Biochemist: A tryptophan sits on one of the target's helices, with glutamates and leucines nearby. The target is an HD domain-containing protein, and the binder is a nanobody.

Target: MSTNEVPRCGVDTVAEIARLFQLNGDSQYGGEDVSQLEHGLQAAWLAEQEEAGSELIAAALLHDIGHLLHHLPDDAPDNGIDDLHEQLAFEWLESRFPPEVLEPVRLHVQAKRYLCTAEDGYWESLSAPSKQSLELQGGPMSDQECEDYRANPHFKASLRLRRWDDLAKIDNLETPPIEHFLDYVQQVVVDCEPQS

Starting nanobody: QVQLVESGGGLVQPGGSLRLSCAASGFTIRDNTMSWVRQAPGEGFEWVSSIFRDGVRLDGDSAKGRFTTSRDDAKNTLYLQMSNLQPEDTGVYYCATGLFPSEGDDDYSWGQGTQVTVSS

Co-folded model of the target and the binder:
Amino acid sequence: MSTNEVPRCGVDTVAEIARLFQLNGDSQYGGEDVSQLEHGLQAAWLAEQEEAGSELIAAALLHDIGHLLHHLPDDAPDNGIDDLHEQLAFEWLESRFPPEVLEPVRLHVQAKRYLCTAEDGYWESLSAPSKQSLELQGGPMSDQECEDYRANPHFKASLRLRRWDDLAKIDNLETPPIEHFLDYVQQVVVDCEPQS
Amino acid sequence: QVQLVESGGGLVQPGGSLRLSCAASGFTIRDNTMSWVRQAPGEGFEWVSSIFRDGVRLDGDSAKGRFTTSRDDAKNTLYLQMSNLQPEDTGVYYCATGLFPSEGDDDYSWGQGTQVTVSS
């Protein structure tokens, strides 16, 4: 009876996030002048400025957590690495957060494909590695895929997250420290009690 | 009722300047993120710049160094000061609530736009 439960507690999750950013957050974000930590903080700051609520602020902070979970040695290049990072992020988030955090994060990857079809110039603005990655994800969305994506309950949230993600490479932007945003994470993490 | 009314557009020569205004009613611009967005003939919407509640500004690549977004809280009015205008800046300029107001999101309010034409 008492041996089949191991609850997850929100305090442990917040501590894990802080440790991941402390250990791995200094790595460079995608060839930009910001670190992974700075990128996450800027995305969360943009969400906060937009009064997006605790779920989307947490989603913005955590949207790239897969890169922090899968910190490979310098010379481990592979096109499959992006798929692994996304899968690790999804699995890590799914067990710790509600759909209101998880689904915007999952769908913001698809938002890129959507914008390539729906917004003139978006595809042309992508770097060559980004274009290659997008083709592996299925390429620009078809008209039917765009209709399906717009019908998703999390469409608006995921599109907002994509926009913050795209902006969150601002050189020398001051943001609050991670502790400020971890308060939002604490509000939305799956709070569990010991097996009752 | 939320309403945004842009003005100040017109015809200018390359290198010229314009100041666009956006008078807001039905809400307080100081309490909202405000953006300028433009649409060139036959093109999609391009984000130009935003100003956040705390006064921090973000400028799009086309605006950096040439355009300045500001607001007058007492007049509830947003401004775009444009300098060194070039033909590629021709288009309809809209003010809107929110960062990156988009076609797929009814939650943003848009003005009717003001035409800016830069031609030699």
């Amino acid at each position: 009876m008492s041996t089949n439960e191991v609850p997850r507690c929100g305090v442990d999750t917040v501590a894990e996030i802080a440790r991941l950013f402390q250990l791995n957050g200094d790595s460079q974000y995608g060839g930009e002048d910001v670190s992974q930590l700075e990128h996450g903080l800027q995305a969360a700051w943009l969400a906060e400025q937009e009064e997006a609520g605790s779920e989307l602020i947490a989603a913005a902070l955590l949207h790239d957590i897969g890169h922090l979970l899968h910190h490979l040695p310098d010379d481990a290049p592979d096109n499959g690495i992006d798929d692994l990072h996304e899968q690790l992020a999804f699995e890590w988030l799914e067990s710790r957060f509600p759909p209101e955090v998880l689904e915007p994060v999952r769908l913001h990857v698809q938002a890129k494909r959507y914008l390539c079809t729906a917004e003139d110039g978006y595809w042309e603005s992508l770097s060559a590695p980004s274009k290659q990655s997008l083709e592996l994800q299925g390429g620009p969305m078809s008209d039917q895929e765009c209709e399906d994506y717009r019908a998703n309950p999390h469409f608006k949230a995921s599109l907002r997250l994509r926009r913050w993600d795209d902006l969150a490479k601002i050189d020398n932007l001051e943001t609050p420290p991670i502790e400020h945003f971890l308060d939002y994470v604490q509000q939305v993490v799956v709070d569990c009690e010991p097996q009752s | 009722q939320v309403q945004l009314v842009e003005s100040g557009g017109g015809l200018v020569q390359p290198g010229g300047s314009l100041r666009l205004s956006c008078a807001a009613s039905g809400f307080t611009i100081r309490d909202n993120t405000m953006s300028w967005v433009r649409q060139a003939p036959g093109e999609g919407f391009e984000w130009v710049s935003s100003i956040f509640r705390d006064g921090v500004r973000l400028d799009g690549d086309s605006a950096k160094g040439r355009f300045t977004t500001s607001r007058d809280d007492a007049k509830n009015t947003l401004y775009l000061q444009m300098s060194n205008l070039q033909p590629e800046d021709t288009g309809v300029y809209y003010c809107a609530t929110g960062l990156f107001p988009s076609e797929g999101d009814d939650d943003y309010s848009w003005g009717q736009g003001t035409q800016v034409t830069v031609s030699s």

Structural biologist: That is the target's W45. Numbering runs sequentially along each chain, without an antibody scheme. Every structure and binding change here is computed, not measured. We compare each design with the parent, the best so far.

Biochemist: Would you keep or drop F100R, in the nanobody's CDR3?

Structural biologist: Drop it; predicted binding suffers badly. F100 lies against the target's R163 and L167, whereas the arginine design has no reliable placement. A positive charge probably suits neither neighbor.

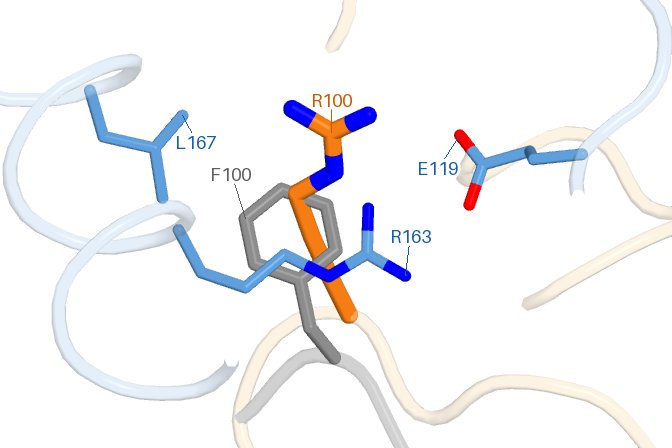
F100R near target E119, R163 and L167, with the old side chain gray, the new one orange and target residues blue. Throughout, dashed lines are the polar contacts of just the one model drawn; the discussion ignores those that don't recur across predictions.

Biochemist: Where does F100L stand against the parent?

Structural biologist: About level in the prediction, so F100 stays. Leucine keeps the contact with target R163 but loses L167. A hydrophobic side chain seems sufficient, even without a ring.

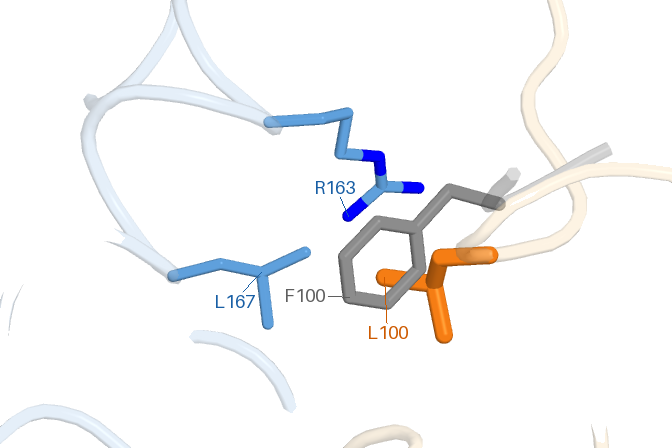
F100L near target R163 and L167.

Biochemist: After F52H, in CDR2, is binding more or less avid?

Structural biologist: Far less, the prediction suggests. F52 covers the target's W45, L46 and Q49; with histidine, the binding arrangement becomes uncertain. A polar ring may be a poor cover for this largely hydrophobic patch.

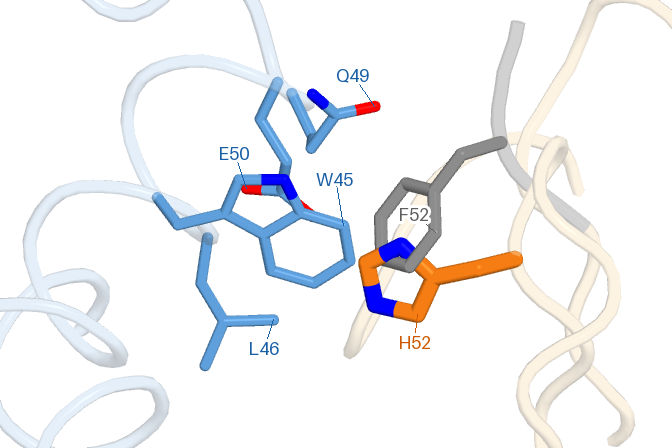
F52H near target W45, L46, Q49 and E50.

Biochemist: How do V56T in CDR2 and S102T in CDR3 together change binding?

Structural biologist: They boost predicted binding, and both enter the parent. T56 rests against target W45 as valine does, while position 102 has no consistent target contact before or after. The contacts don't explain the gain, and neither edit can take sole credit.

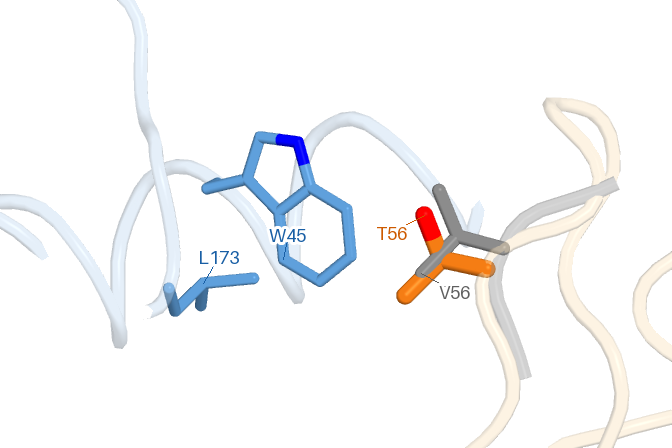
V56T near target W45 and L173.

Biochemist: With T33R in CDR1 and R53L in CDR2, would the nanobody lose grip?

Structural biologist: Yes, its predicted grip loosens greatly. In the parent, T33 hydrogen-bonds to target E50, and R53 forms a salt bridge with target E51. The edited design has no dependable pose. Crowding at 33, lost charge at 53, or both could be responsible.

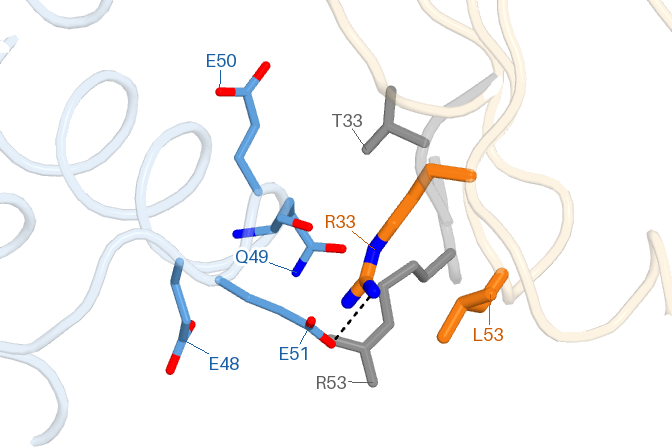
T33R and R53L near target E48, Q49, E50 and E51.

Biochemist: How do you rate T33N alone?

Structural biologist: Very harmful, by prediction. Asparagine can hydrogen-bond, yet threonine's bond to target E50 gives way to an unresolved interface. Perhaps this spot needs threonine's compact, branched shape.

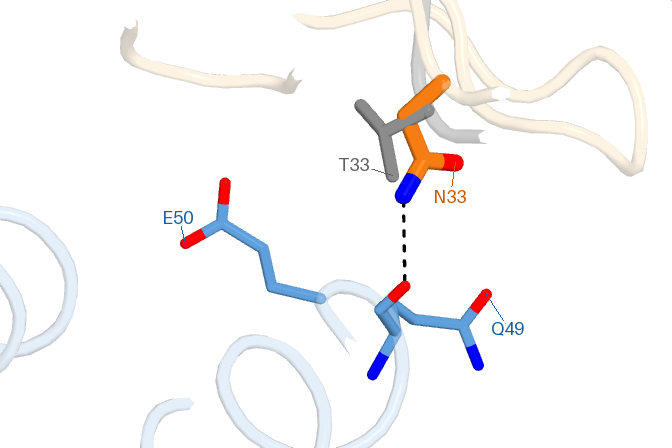
T33N near target Q49 and E50.

Biochemist: Keep or drop F52P with D105T, in CDR3?

Structural biologist: Drop them; modelled binding suffers. Proline still meets target W45 and Q49 but misses L46. T105 touches target L159, and the salt bridges from the nanobody's D105 and D107 to target K156 both disappear. Either edit could carry the cost.

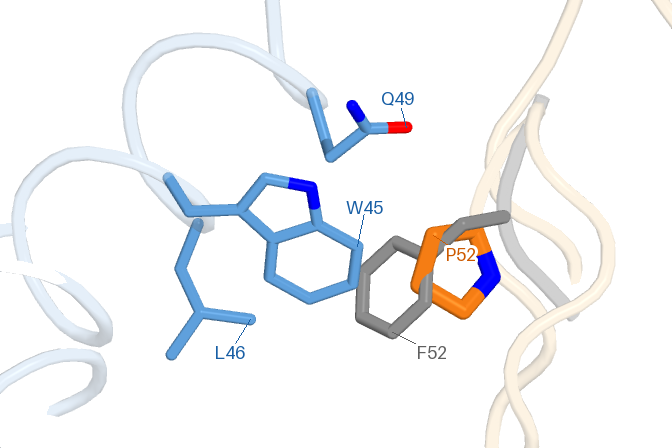
F52P near target W45, L46 and Q49.

Biochemist: Where does F52M stand?

Structural biologist: Ahead in the prediction, making it the new parent. Methionine keeps target W45 and Q49 while giving up L46, and the nanobody's L58 loses its contact with target I170. However, the backbones of the nanobody's R53 and D54 now hydrogen-bond to target Q49. A flexible, nonpolar chain may let CDR2 settle better against the helix.

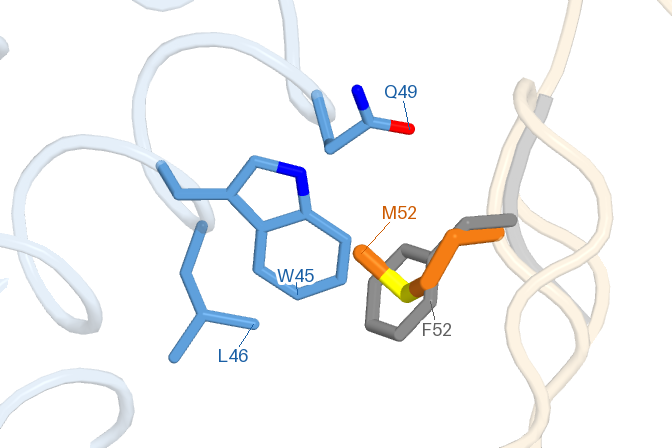
F52M near target W45, L46 and Q49.

Biochemist: Does L99S, in CDR3, bind more or less avidly?

Structural biologist: Apparently neither; predicted binding looks unchanged, so L99 stays. Serine gives up leucine's packing against target E50 and L167, but keeps the backbone hydrogen bond to E50 and adds one from its hydroxyl. The trade may roughly balance.

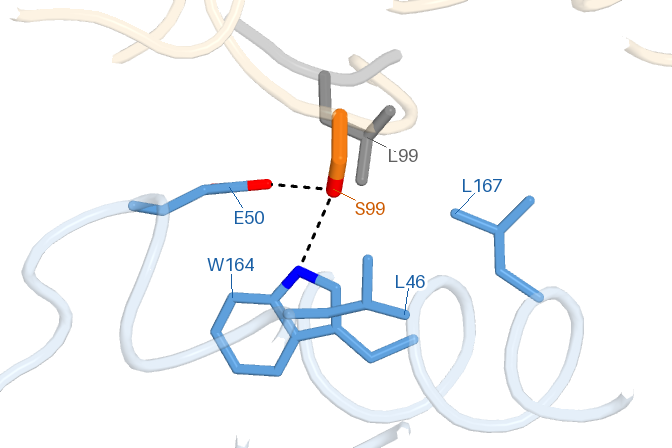
L99S near target L46, E50, W164 and L167.

Biochemist: What does R53T do to binding?

Structural biologist: It erodes predicted binding, so R53 stays. Arginine pairs with target E51 and hydrogen-bonds to the backbone of target E48 and Q49. Threonine manages only a hydrogen bond to Q49, and the nanobody's D54 loses its hold there too. Reach and positive charge both probably matter.

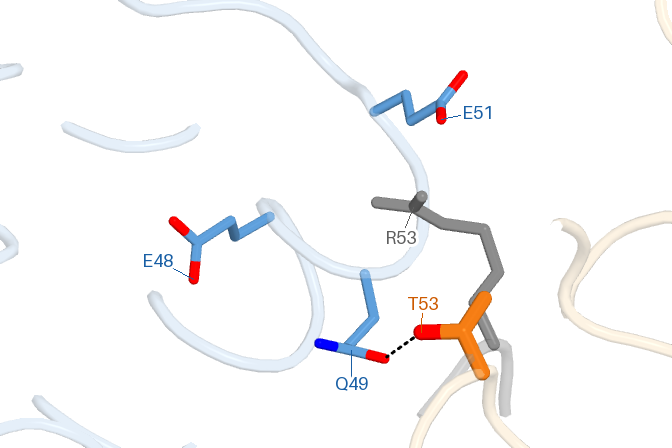
R53T near target E48, Q49 and E51.

Biochemist: Would D105G loosen the grip?

Structural biologist: No, the modelled grip stays about the same, as does the parent. The salt bridge to target K156 vanishes, but the nanobody's E103 gains one with target R163, while also approaching the like-charged target E119. The loop may be compensating.

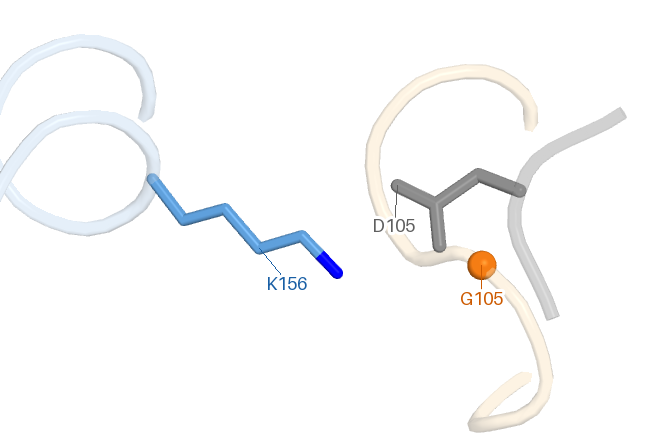
D105G near target K156.

Biochemist: How would you rate G98Y, in CDR3?

Structural biologist: Severely harmful, according to the prediction. Glycine and tyrosine both only graze target E50, so the contacts don't explain it. The loop may lack room for a ring, or need glycine's flexibility.

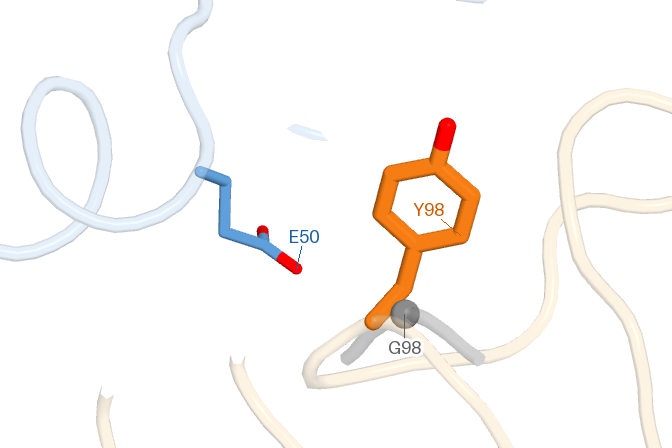
G98Y near target E50.

Biochemist: Would you keep T33V?

Structural biologist: Keep it; predicted binding improves, and it joins the parent. Valine loses threonine's hydrogen bond to target E50 but still nestles against that residue and now meets Q49. Since valine shares threonine's shape and asparagine doesn't, fit seems to matter more than hydrogen bonding.

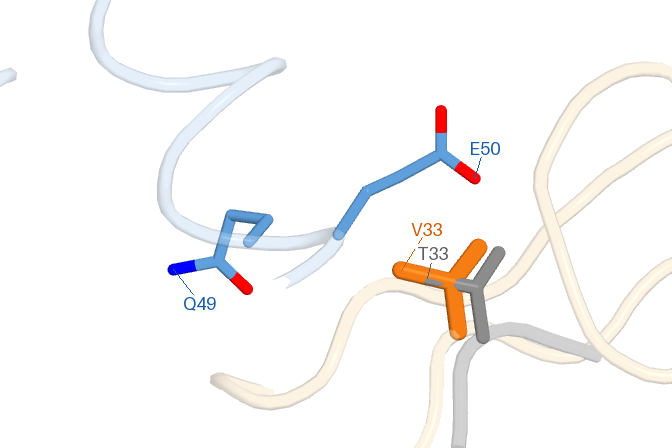
T33V near target Q49 and E50.

Biochemist: Where does L58I, in CDR2, stand?

Structural biologist: Level with the parent in the prediction, so L58 stays. Leucine skims target L46, L167 and I170, while isoleucine sits more firmly against the last two. Either seems to suit this hydrophobic patch.

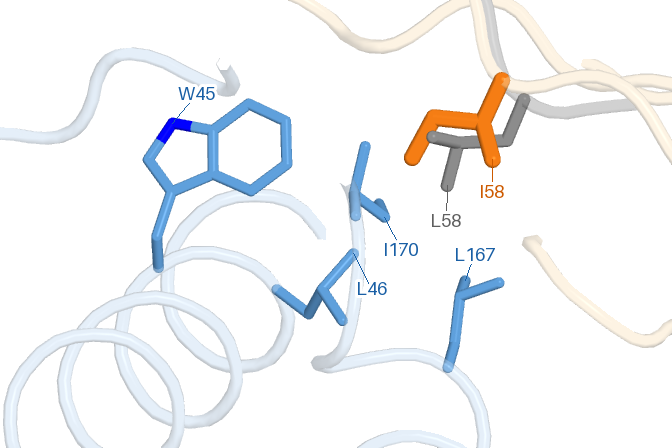
L58I near target W45, L46, L167 and I170.

Biochemist: Is binding more or less avid after D105E?

Structural biologist: Less avid, as modelled, so we drop it. The charge is unchanged, but the salt bridge to target K156 fades to a glancing contact. Since glycine is tolerated, the longer chain may fit poorly; the lost bridge alone seems insufficient to explain it.

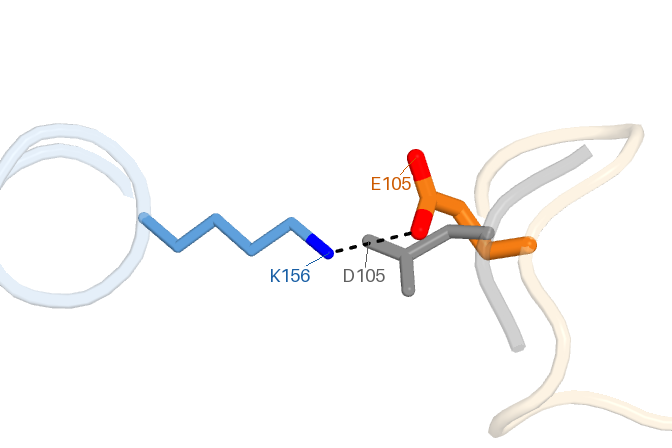
D105E near target K156.

Biochemist: How does D106E, also in CDR3, change binding?

Structural biologist: It leaves predicted binding about as is, and we don't carry it forward. Neither side chain consistently reaches the target. The nanobody's R53 gains hydrogen bonds to the backbone of target E48 and Q49, without evident benefit.

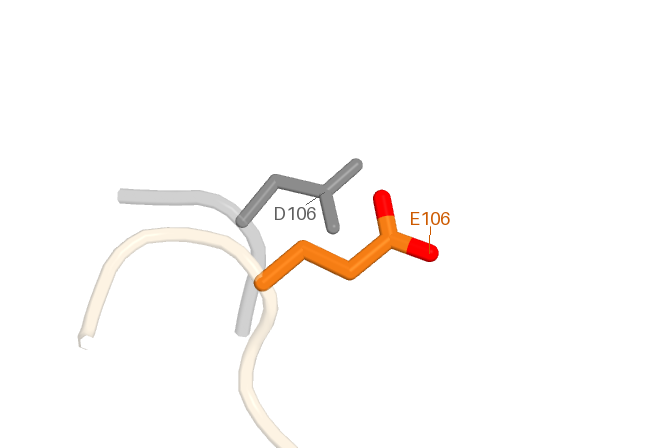
D106E, with no target residue close enough to draw.

Biochemist: Would L58A lose grip?

Structural biologist: Yes, the predicted grip loosens. Of leucine's light contacts with target L46, L167 and I170, alanine retains only the last. The nanobody shifts, gaining contacts that include a salt bridge from its D105 to target R160, but its V33 slips off target E50 and its R53 off Q49. Bulk at 58 may steady the whole arrangement.

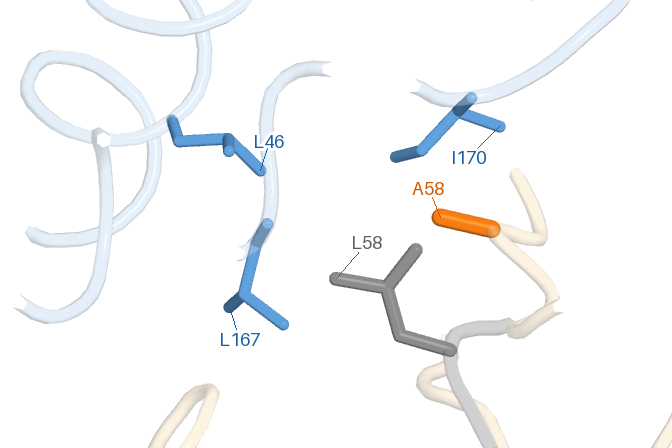
L58A near target L46, L167 and I170.

Biochemist: Which design is best overall?

Structural biologist: The one carrying T33V, F52M, V56T and S102T. It is predicted to bind far better than the start, with a confidently modelled interface.

Final nanobody: QVQLVESGGGLVQPGGSLRLSCAASGFTIRDNVMSWVRQAPGEGFEWVSSIMRDGTRLDGDSAKGRFTTSRDDAKNTLYLQMSNLQPEDTGVYYCATGLFPTEGDDDYSWGQGTQVTVSS

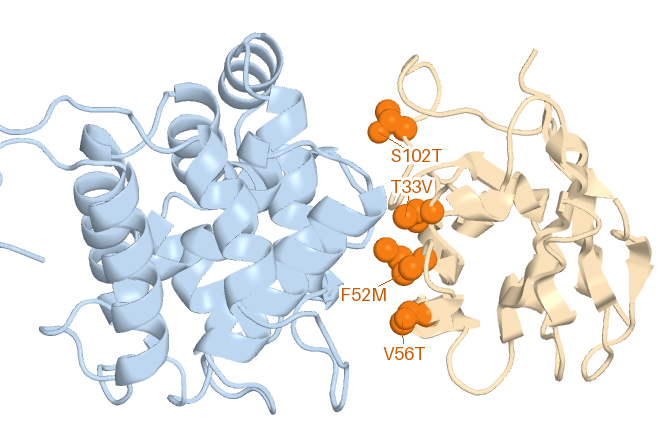
The final complex, with the target pale blue, the nanobody pale orange and side chains that differ from the start as orange spheres.

Biochemist: So what does this target want from a binder?

Structural biologist: Along the target's W45 to E51 stretch, the predictions favor small, branched valine at binder position 33, flexible, nonpolar methionine at 52, and arginine at 53 to reach target E51. The binder's D54 and T56 also meet target W45, while the backbone at 99 hydrogen-bonds to target E50 with either leucine or serine.

Around target L167, which the binder's framework W47 also contacts, they favor leucine or isoleucine at 58 and phenylalanine or leucine at 100. The salt bridge from 105 to target K156 appears dispensable.

They argue against asparagine at 33, histidine at 52, threonine at 53, alanine at 58, tyrosine in place of G98, arginine at 100 and glutamate at 105.